Biochemist: The target is a cobalamin adenosyltransferase from Pseudomonadota: MSIYVTQHIIDWRAASEAVRGAMQTAERIGIRINVAIVDASGNLVAFLRAPGAFLHSIEIAIDKAYCAAGFSMPTAHLAQVLESQPPAVKACLQLRPRLVTIGGGVPIRFDGSLIGAIGVSGASEEDDIQCATAGIEAMMQLERGA

The starting minibinder is: DNIIRYIDPETGIYVLFSRKTKRYASNGGEEVLKAFRAALKDPSKVDAPTREAMEYVLREAAK

Co-folded model of the target and the binder:
Amino acid sequence: MSIYVTQHIIDWRAASEAVRGAMQTAERIGIRINVAIVDASGNLVAFLRAPGAFLHSIEIAIDKAYCAAGFSMPTAHLAQVLESQPPAVKACLQLRPRLVTIGGGVPIRFDGSLIGAIGVSGASEEDDIQCATAGIEAMMQLERGA
Amino acid sequence: DNIIRYIDPETGIYVLFSRKTKRYASNGGEEVLKAFRAALKDPSKVDAPTREAMEYVLREAAK
Repeated sequence: MSIYVTQHIIDWRAASEAVRGAMQTAERIGIRINVAIVDASGNLVAFLRAPGAFLHSIEIAIDKAYCAAGFSMPTAHLAQVLESQPPAVKACLQLRPRLVTIGGGVPIRFDGSLIGAIGVSGASEEDDIQCATAGIEAMMQLERGA
Repeated sequence: DNIIRYIDPETGIYVLFSRKTKRYASNGGEEVLKAFRAALKDPSKVDAPTREAMEYVLREAAK
């Protein structure tokens, strides 16, 4: 038995490709977004802003990624989880800084391991999630294997 | 051509499986395995490459 655990975190090159892929999808569908990648510990690794994206969505995108990594679930699901809690628990969680329950934060798991998360903000929840998913797909194209 | 994309219709969980490396990305943890087991109850609704990927992932997870 060890007194520590191993954690795999997303590489910056993969994170860079993910933000690029999300941005390219946003351009194709005609929206302006902010997109952030955090590692499995919630540290910011990569960020891109489309000029014209709403200013408040900068920190929202970062916090969506942070929540998705921290709760290990999509932020769209987090809203349902919060509503199912006892009222005292819900009230306490809603007071936490950086808690975002709007869709667009998506955990990045690789072979079951959480390696990071992506957060997208600037448009509808559906479009934000679409861009987040596209970013993950773009980084998977970099995957070379052993 | 290399990436198999699966989206579970009931849960919205998605999986991106690389046929070259046999590795996958997902937005879920153990929910992926449950979704694959459920999908394989009716394998006729899953094309052969996706079915093979699901079976591989489930086999590796059982180790």

Where do they meet?

Structural biologist: The binder's third strand pairs with the target's backbone at Arg109 and Asp111, while its sheet covers a target helix bearing Thr133, Ile136, Glu137 and Met140. Every structure and outcome here is computed, with no binding measurements behind it.

Biochemist: Each step mutates the best binder so far, the template. Is leucine in place of Arg23 worth it?

Structural biologist: That third-strand arginine lies against target Phe110 and forms a salt bridge with target Asp111. Probably not; binding is predicted to fall, and no reliable pose emerges. Leucine cannot pair with the aspartate's charge, which is the likely cost.

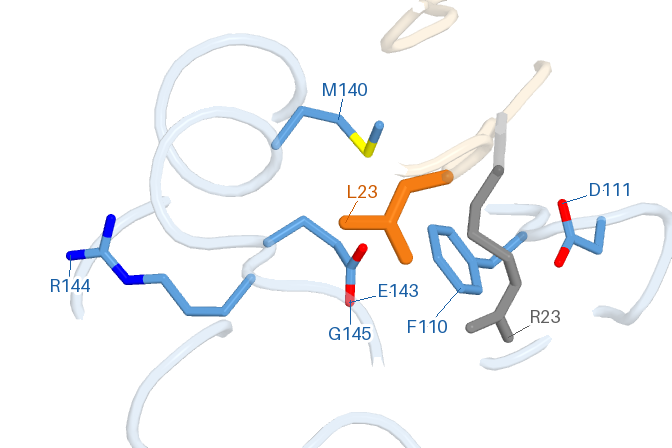
Leucine in place of Arg23, overlaid on the template's pose near target Phe110 and Asp111, with the old side chain gray, the new one orange and target residues blue. Only one of the repeated predictions is pictured each time, with dashes for its possible hydrogen bonds; the discussion ignores those that don't recur across predictions.

Biochemist: Valine in place of Ile3, with glycine in place of Ala25: good idea or bad?

Structural biologist: Both strand residues rest on target Met140. Bad idea; predicted binding drops and the placement becomes uncertain. Each mutation removes a carbon, perhaps leaving the methionine less covered, but their effects can't be separated.

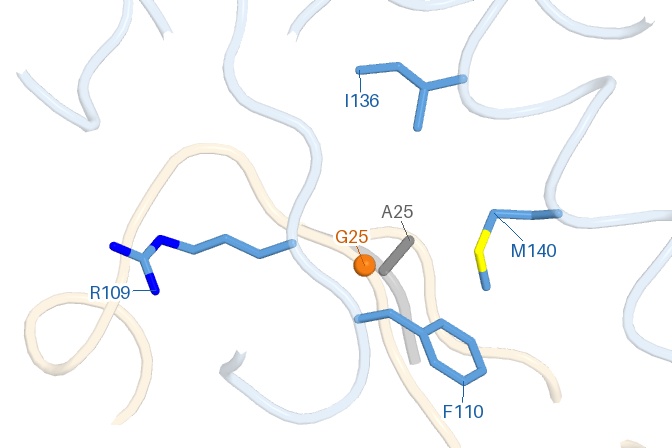
Glycine in place of Ala25, near target Ile136 and Met140.

Biochemist: With arginine in place of Leu16, is the variant predicted to bind weaker or stronger than the template?

Structural biologist: Leu16, on the second strand, touches target Ile136, Glu137 and Met140. Probably neither; the predictions are roughly equal. Arginine keeps Met140 and forms a salt bridge with Glu137 but loses Ile136, so the trade may cancel out. Leucine stays.

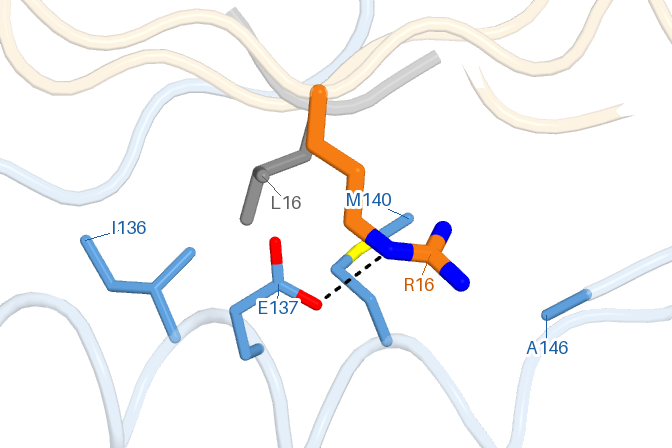
Arginine in place of Leu16, beside target Ile136, Glu137 and Met140.

Biochemist: Does arginine in place of Pro9, with glutamate in place of Ser26, strengthen or weaken the modelled complex?

Structural biologist: Pro9 sits in a loop without lasting target contact, and Ser26 hydrogen-bonds backbone to backbone with target Arg109. The pair strengthens it in the prediction, and both enter the template. Arg9 reaches target Glu126, forms a salt bridge with Asp127 and hydrogen-bonds to Gln130. Glu26 keeps the backbone bond and leans on Arg109. Elsewhere, binder Tyr14 gains a hydrogen bond to the backbone of target Pro107, and binder Arg23 a salt bridge with target Glu143. Complementary charges plausibly help at either mutated position.

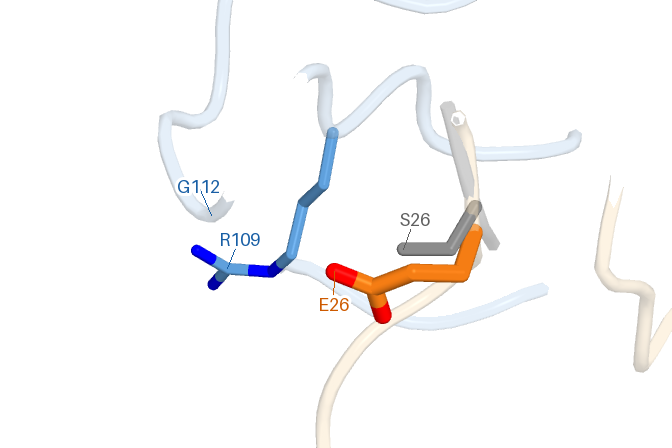
Glutamate in place of Ser26, near target Arg109 and Gly112.

Biochemist: Is predicted binding enhanced by leucines in place of Tyr24 and Ala25?

Structural biologist: Tyr24 lies against target Asp111 and makes backbone hydrogen bonds with it, while Ala25 meets target Met140. No, predicted binding is diminished, with no dependable pose. Leucine may crowd position 25, or losing the ring at 24 may unsettle the strand pairing.

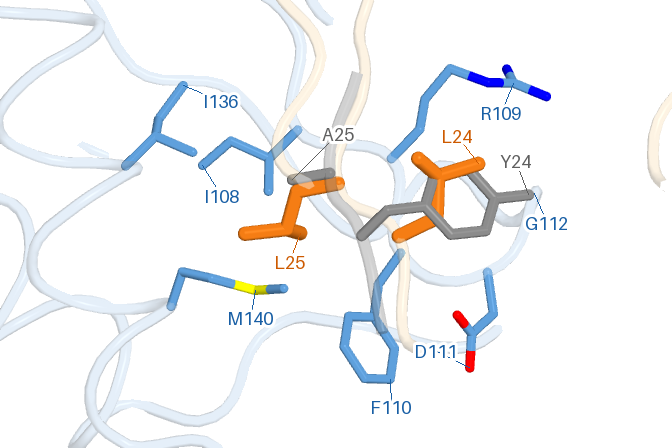
Leucines in place of Tyr24 and Ala25, near target Phe110, Asp111 and Met140.

Biochemist: Could tryptophan in place of Gly12, with serine in place of Thr21, weaken the predicted interaction?

Structural biologist: Gly12 just grazes target Pro74, Val106 and Ile129, and Thr21 touches target Glu143, Arg144 and Gly145 from a loop. Yes, it is expected to weaken it greatly; the binder finds no settled position. Tryptophan may not fit where glycine did, though the serine could contribute.

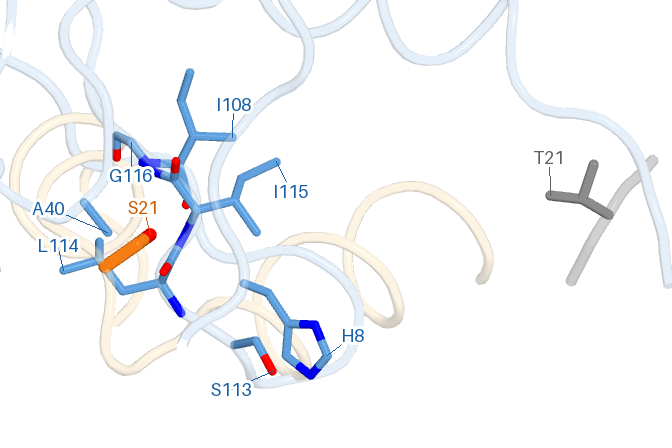
Serine in place of Thr21, overlaid on the template's pose, with target residues including Ile108, Ser113 and Leu114.

Biochemist: Is proline in place of Leu16 worth trying?

Structural biologist: The leucine still covers target Ile136, Glu137 and Met140. Probably not; a steep fall in binding is predicted, without a credible pose. Proline lacks a backbone amide hydrogen and probably disrupts the strand facing that helix.

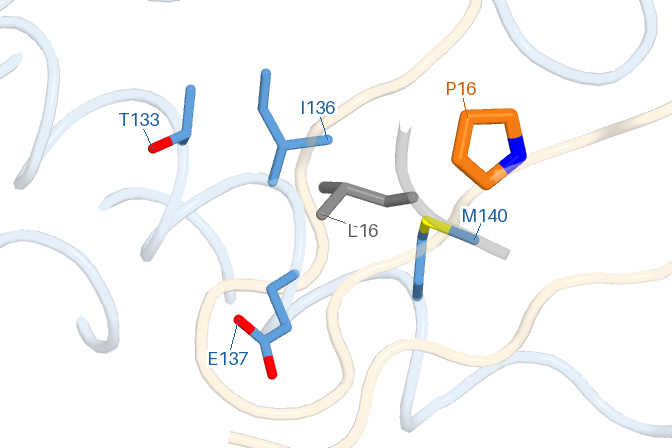
Proline in place of Leu16, overlaid on the template's pose beside target Ile136, Glu137 and Met140.

Biochemist: Tyrosine in place of Thr21, with threonine in place of Ala25: good idea or bad?

Structural biologist: Thr21 meets the target's Glu143 to Gly145, and Ala25 its Met140. Bad idea; predicted binding drops sharply and the docking is unresolved. Glycine, leucine and threonine at 25 have all accompanied losses, suggesting that alanine's size suits the spot, but each came with another mutation.

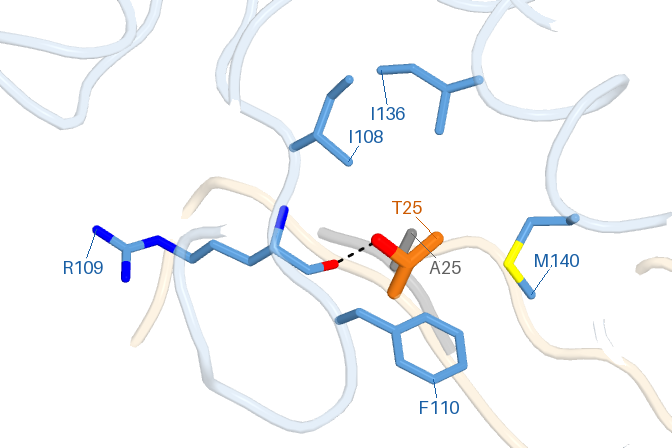
Threonine in place of Ala25, near target Phe110, Ile136 and Met140.

Biochemist: With serine in place of Asn27, is predicted binding weaker or stronger?

Structural biologist: Asn27, in the loop after the third strand, now touches target Pro74. Stronger, by the prediction, so serine joins the template. It touches the same proline, so the contacts don't explain the gain.

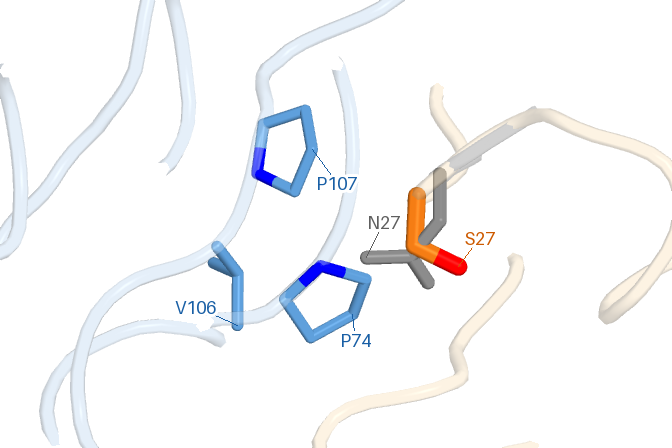
Serine in place of Asn27, near target Pro74, Val106 and Pro107.

Biochemist: Does serine in place of Arg9, with lysine in place of Tyr24, strengthen or weaken the modelled complex?

Structural biologist: Arg9 engages target Glu126, Asp127 and Gln130, and Tyr24 holds target Asp111. The pair is predicted to weaken it severely, leaving no trustworthy pose. Serine is probably too short for arginine's polar contacts, but losing the tyrosine could matter as much.

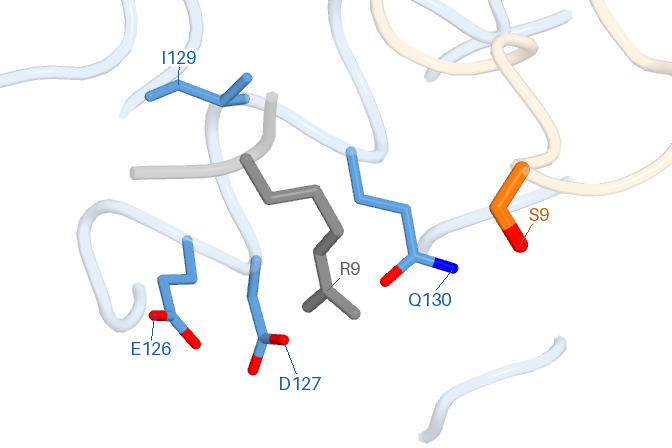
Serine in place of Arg9, overlaid on the template's pose near target Glu126, Asp127 and Gln130.

Biochemist: Is predicted binding enhanced by valine in place of Ser18, with threonine in place of Glu26?

Structural biologist: Ser18 only brushes target Met140, while Glu26 has both a backbone bond and a salt bridge to target Arg109. Yes, enhanced in the prediction, and both are kept. Val18 settles against target Glu143 and Arg144. Thr26 retains only the backbone bond, so that salt bridge seems dispensable. Both new residues are beta-branched and may steady their strands.

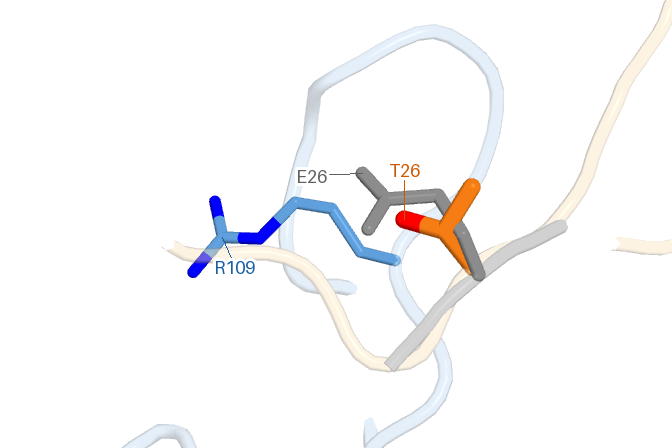
Threonine in place of Glu26, beside target Arg109.

Biochemist: Could glutamine in place of Asn2, with asparagine in place of Tyr14, weaken the predicted interaction?

Structural biologist: Asn2 hardly reaches target Arg144. Tyr14 lies on target Val106, Thr133 and Ile136 and hydrogen-bonds to the backbone of Pro107. Yes, it is expected to weaken it a great deal. Gln2 makes no lasting contact, Asn14 keeps only Thr133, and binder Arg9 lets go of target Gln130. A few contacts appear elsewhere, but apparently don't compensate. I suspect the missing ring, though it isn't tested alone.

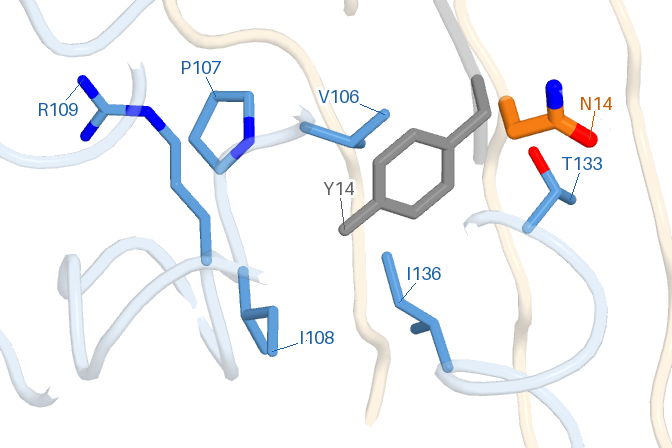
Asparagine in place of Tyr14, near target Val106, Pro107, Thr133 and Ile136.

Biochemist: Is lysine in place of Glu10, with phenylalanine in place of Leu16, worth it?

Structural biologist: Glu10 sits in a loop near the like charge of target Glu126, and Leu16 contacts target Ile136, Glu137 and Met140. Probably, yes. A gain in binding is predicted, and both go into the template. Lys10 touches Glu126, presumably relieving repulsion, while Phe16 trades Met140 for Thr133, offering the helix a broader nonpolar face. Either could be responsible.

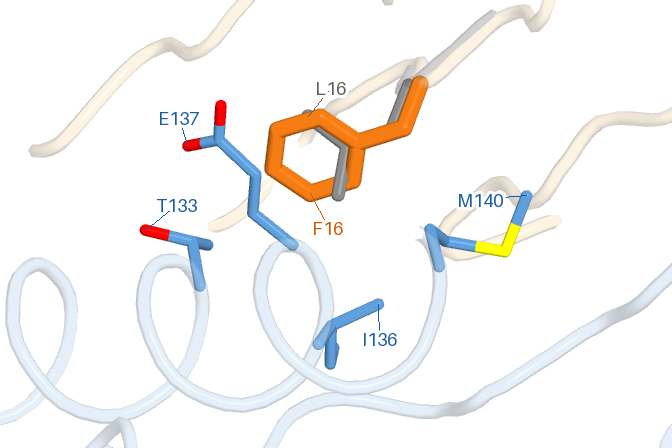
Phenylalanine in place of Leu16, beside target Thr133, Ile136, Glu137 and Met140.

Biochemist: Tryptophan in place of Phe16, with methionine in place of Lys20: good idea or bad?

Structural biologist: Phe16 covers target Thr133, Ile136 and Glu137, and the loop residue Lys20 touches target Gly145. Bad idea; predicted binding plunges, with no convincing pose. The larger ring may overfill the space, although the methionine can't be excluded.

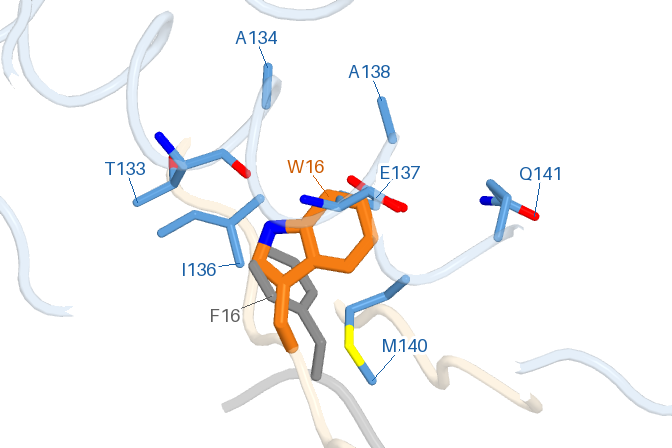
Tryptophan in place of Phe16, overlaid on the template's pose near target Thr133, Ile136 and Glu137.

Biochemist: Would lysine in place of Phe16 make predicted binding weaker or stronger?

Structural biologist: Again the ring starts on target Thr133, Ile136 and Glu137. Much weaker, the prediction says, and the binder can't be placed reliably. Arginine was tolerated here in an earlier template, so positive charge alone is a poor explanation. Lysine may lack the broad surface that a ring or guanidinium group offers.

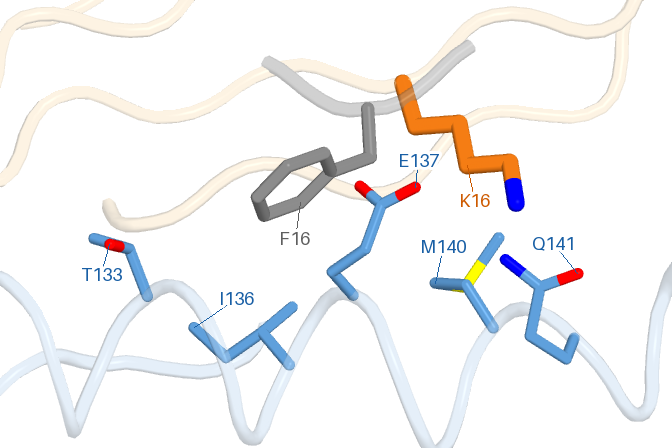
Lysine in place of Phe16, near target Thr133, Ile136 and Glu137.

Biochemist: Does leucine in place of Val15 strengthen or weaken the modelled complex?

Structural biologist: Val15 is on the second strand, without persistent target contact. The mutation is predicted to strengthen it, and is kept. Leucine makes no steady contact either, so any benefit is presumably indirect, perhaps through the binder's own packing.

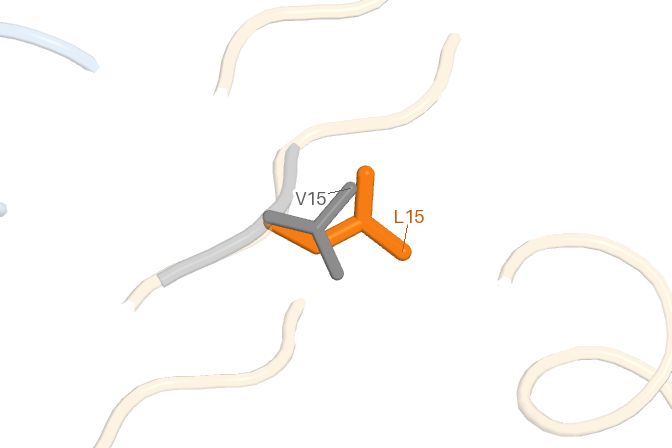
Leucine in place of Val15, with no target residue close enough to draw.

Biochemist: Which design comes out best?

Structural biologist: That one, with a confidently modelled interface and far better predicted binding than the start. It carries Arg9, Lys10, Leu15, Phe16, Val18, Thr26 and Ser27: DNIIRYIDRKTGIYLFFVRKTKRYATSGGEEVLKAFRAALKDPSKVDAPTREAMEYVLREAAK

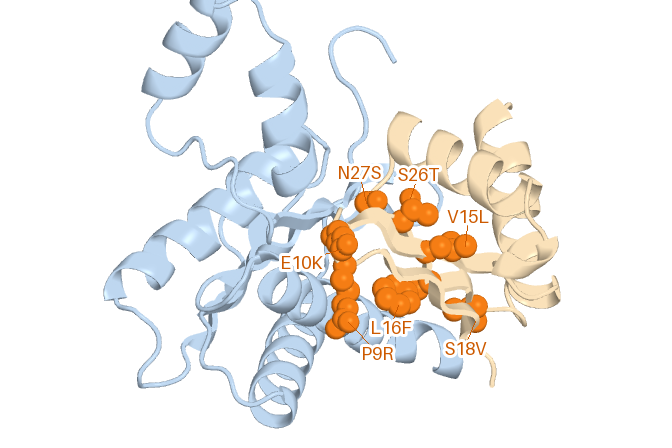
The final complex, with the target pale blue, the binder pale orange and side chains that differ from the start as orange spheres.

Biochemist: So what does this target want?

Structural biologist: The predictions favor a strand whose positions 24 and 26 pair with the backbone of target Asp111 and Arg109, with Tyr24 retained and Arg23 bridging to target Asp111 and Glu143. They favor binder Tyr14 and Phe16 over target Thr133 and Ile136, and binder Ile3 and a small Ala25 against target Met140. Positive charge seems welcome in the loop at 9 and 10, near target Glu126 and Asp127, and at binder Arg5, beside target Glu137. Serine is preferred to asparagine at 27, and leucine to valine at 15.

They argue against leucine at 23 and proline or lysine at 16. Less certainly, since these mutations came in pairs, they discourage shrinking Tyr14, replacing Thr21, Tyr24 or Ala25, and putting tryptophan at 12 or 16.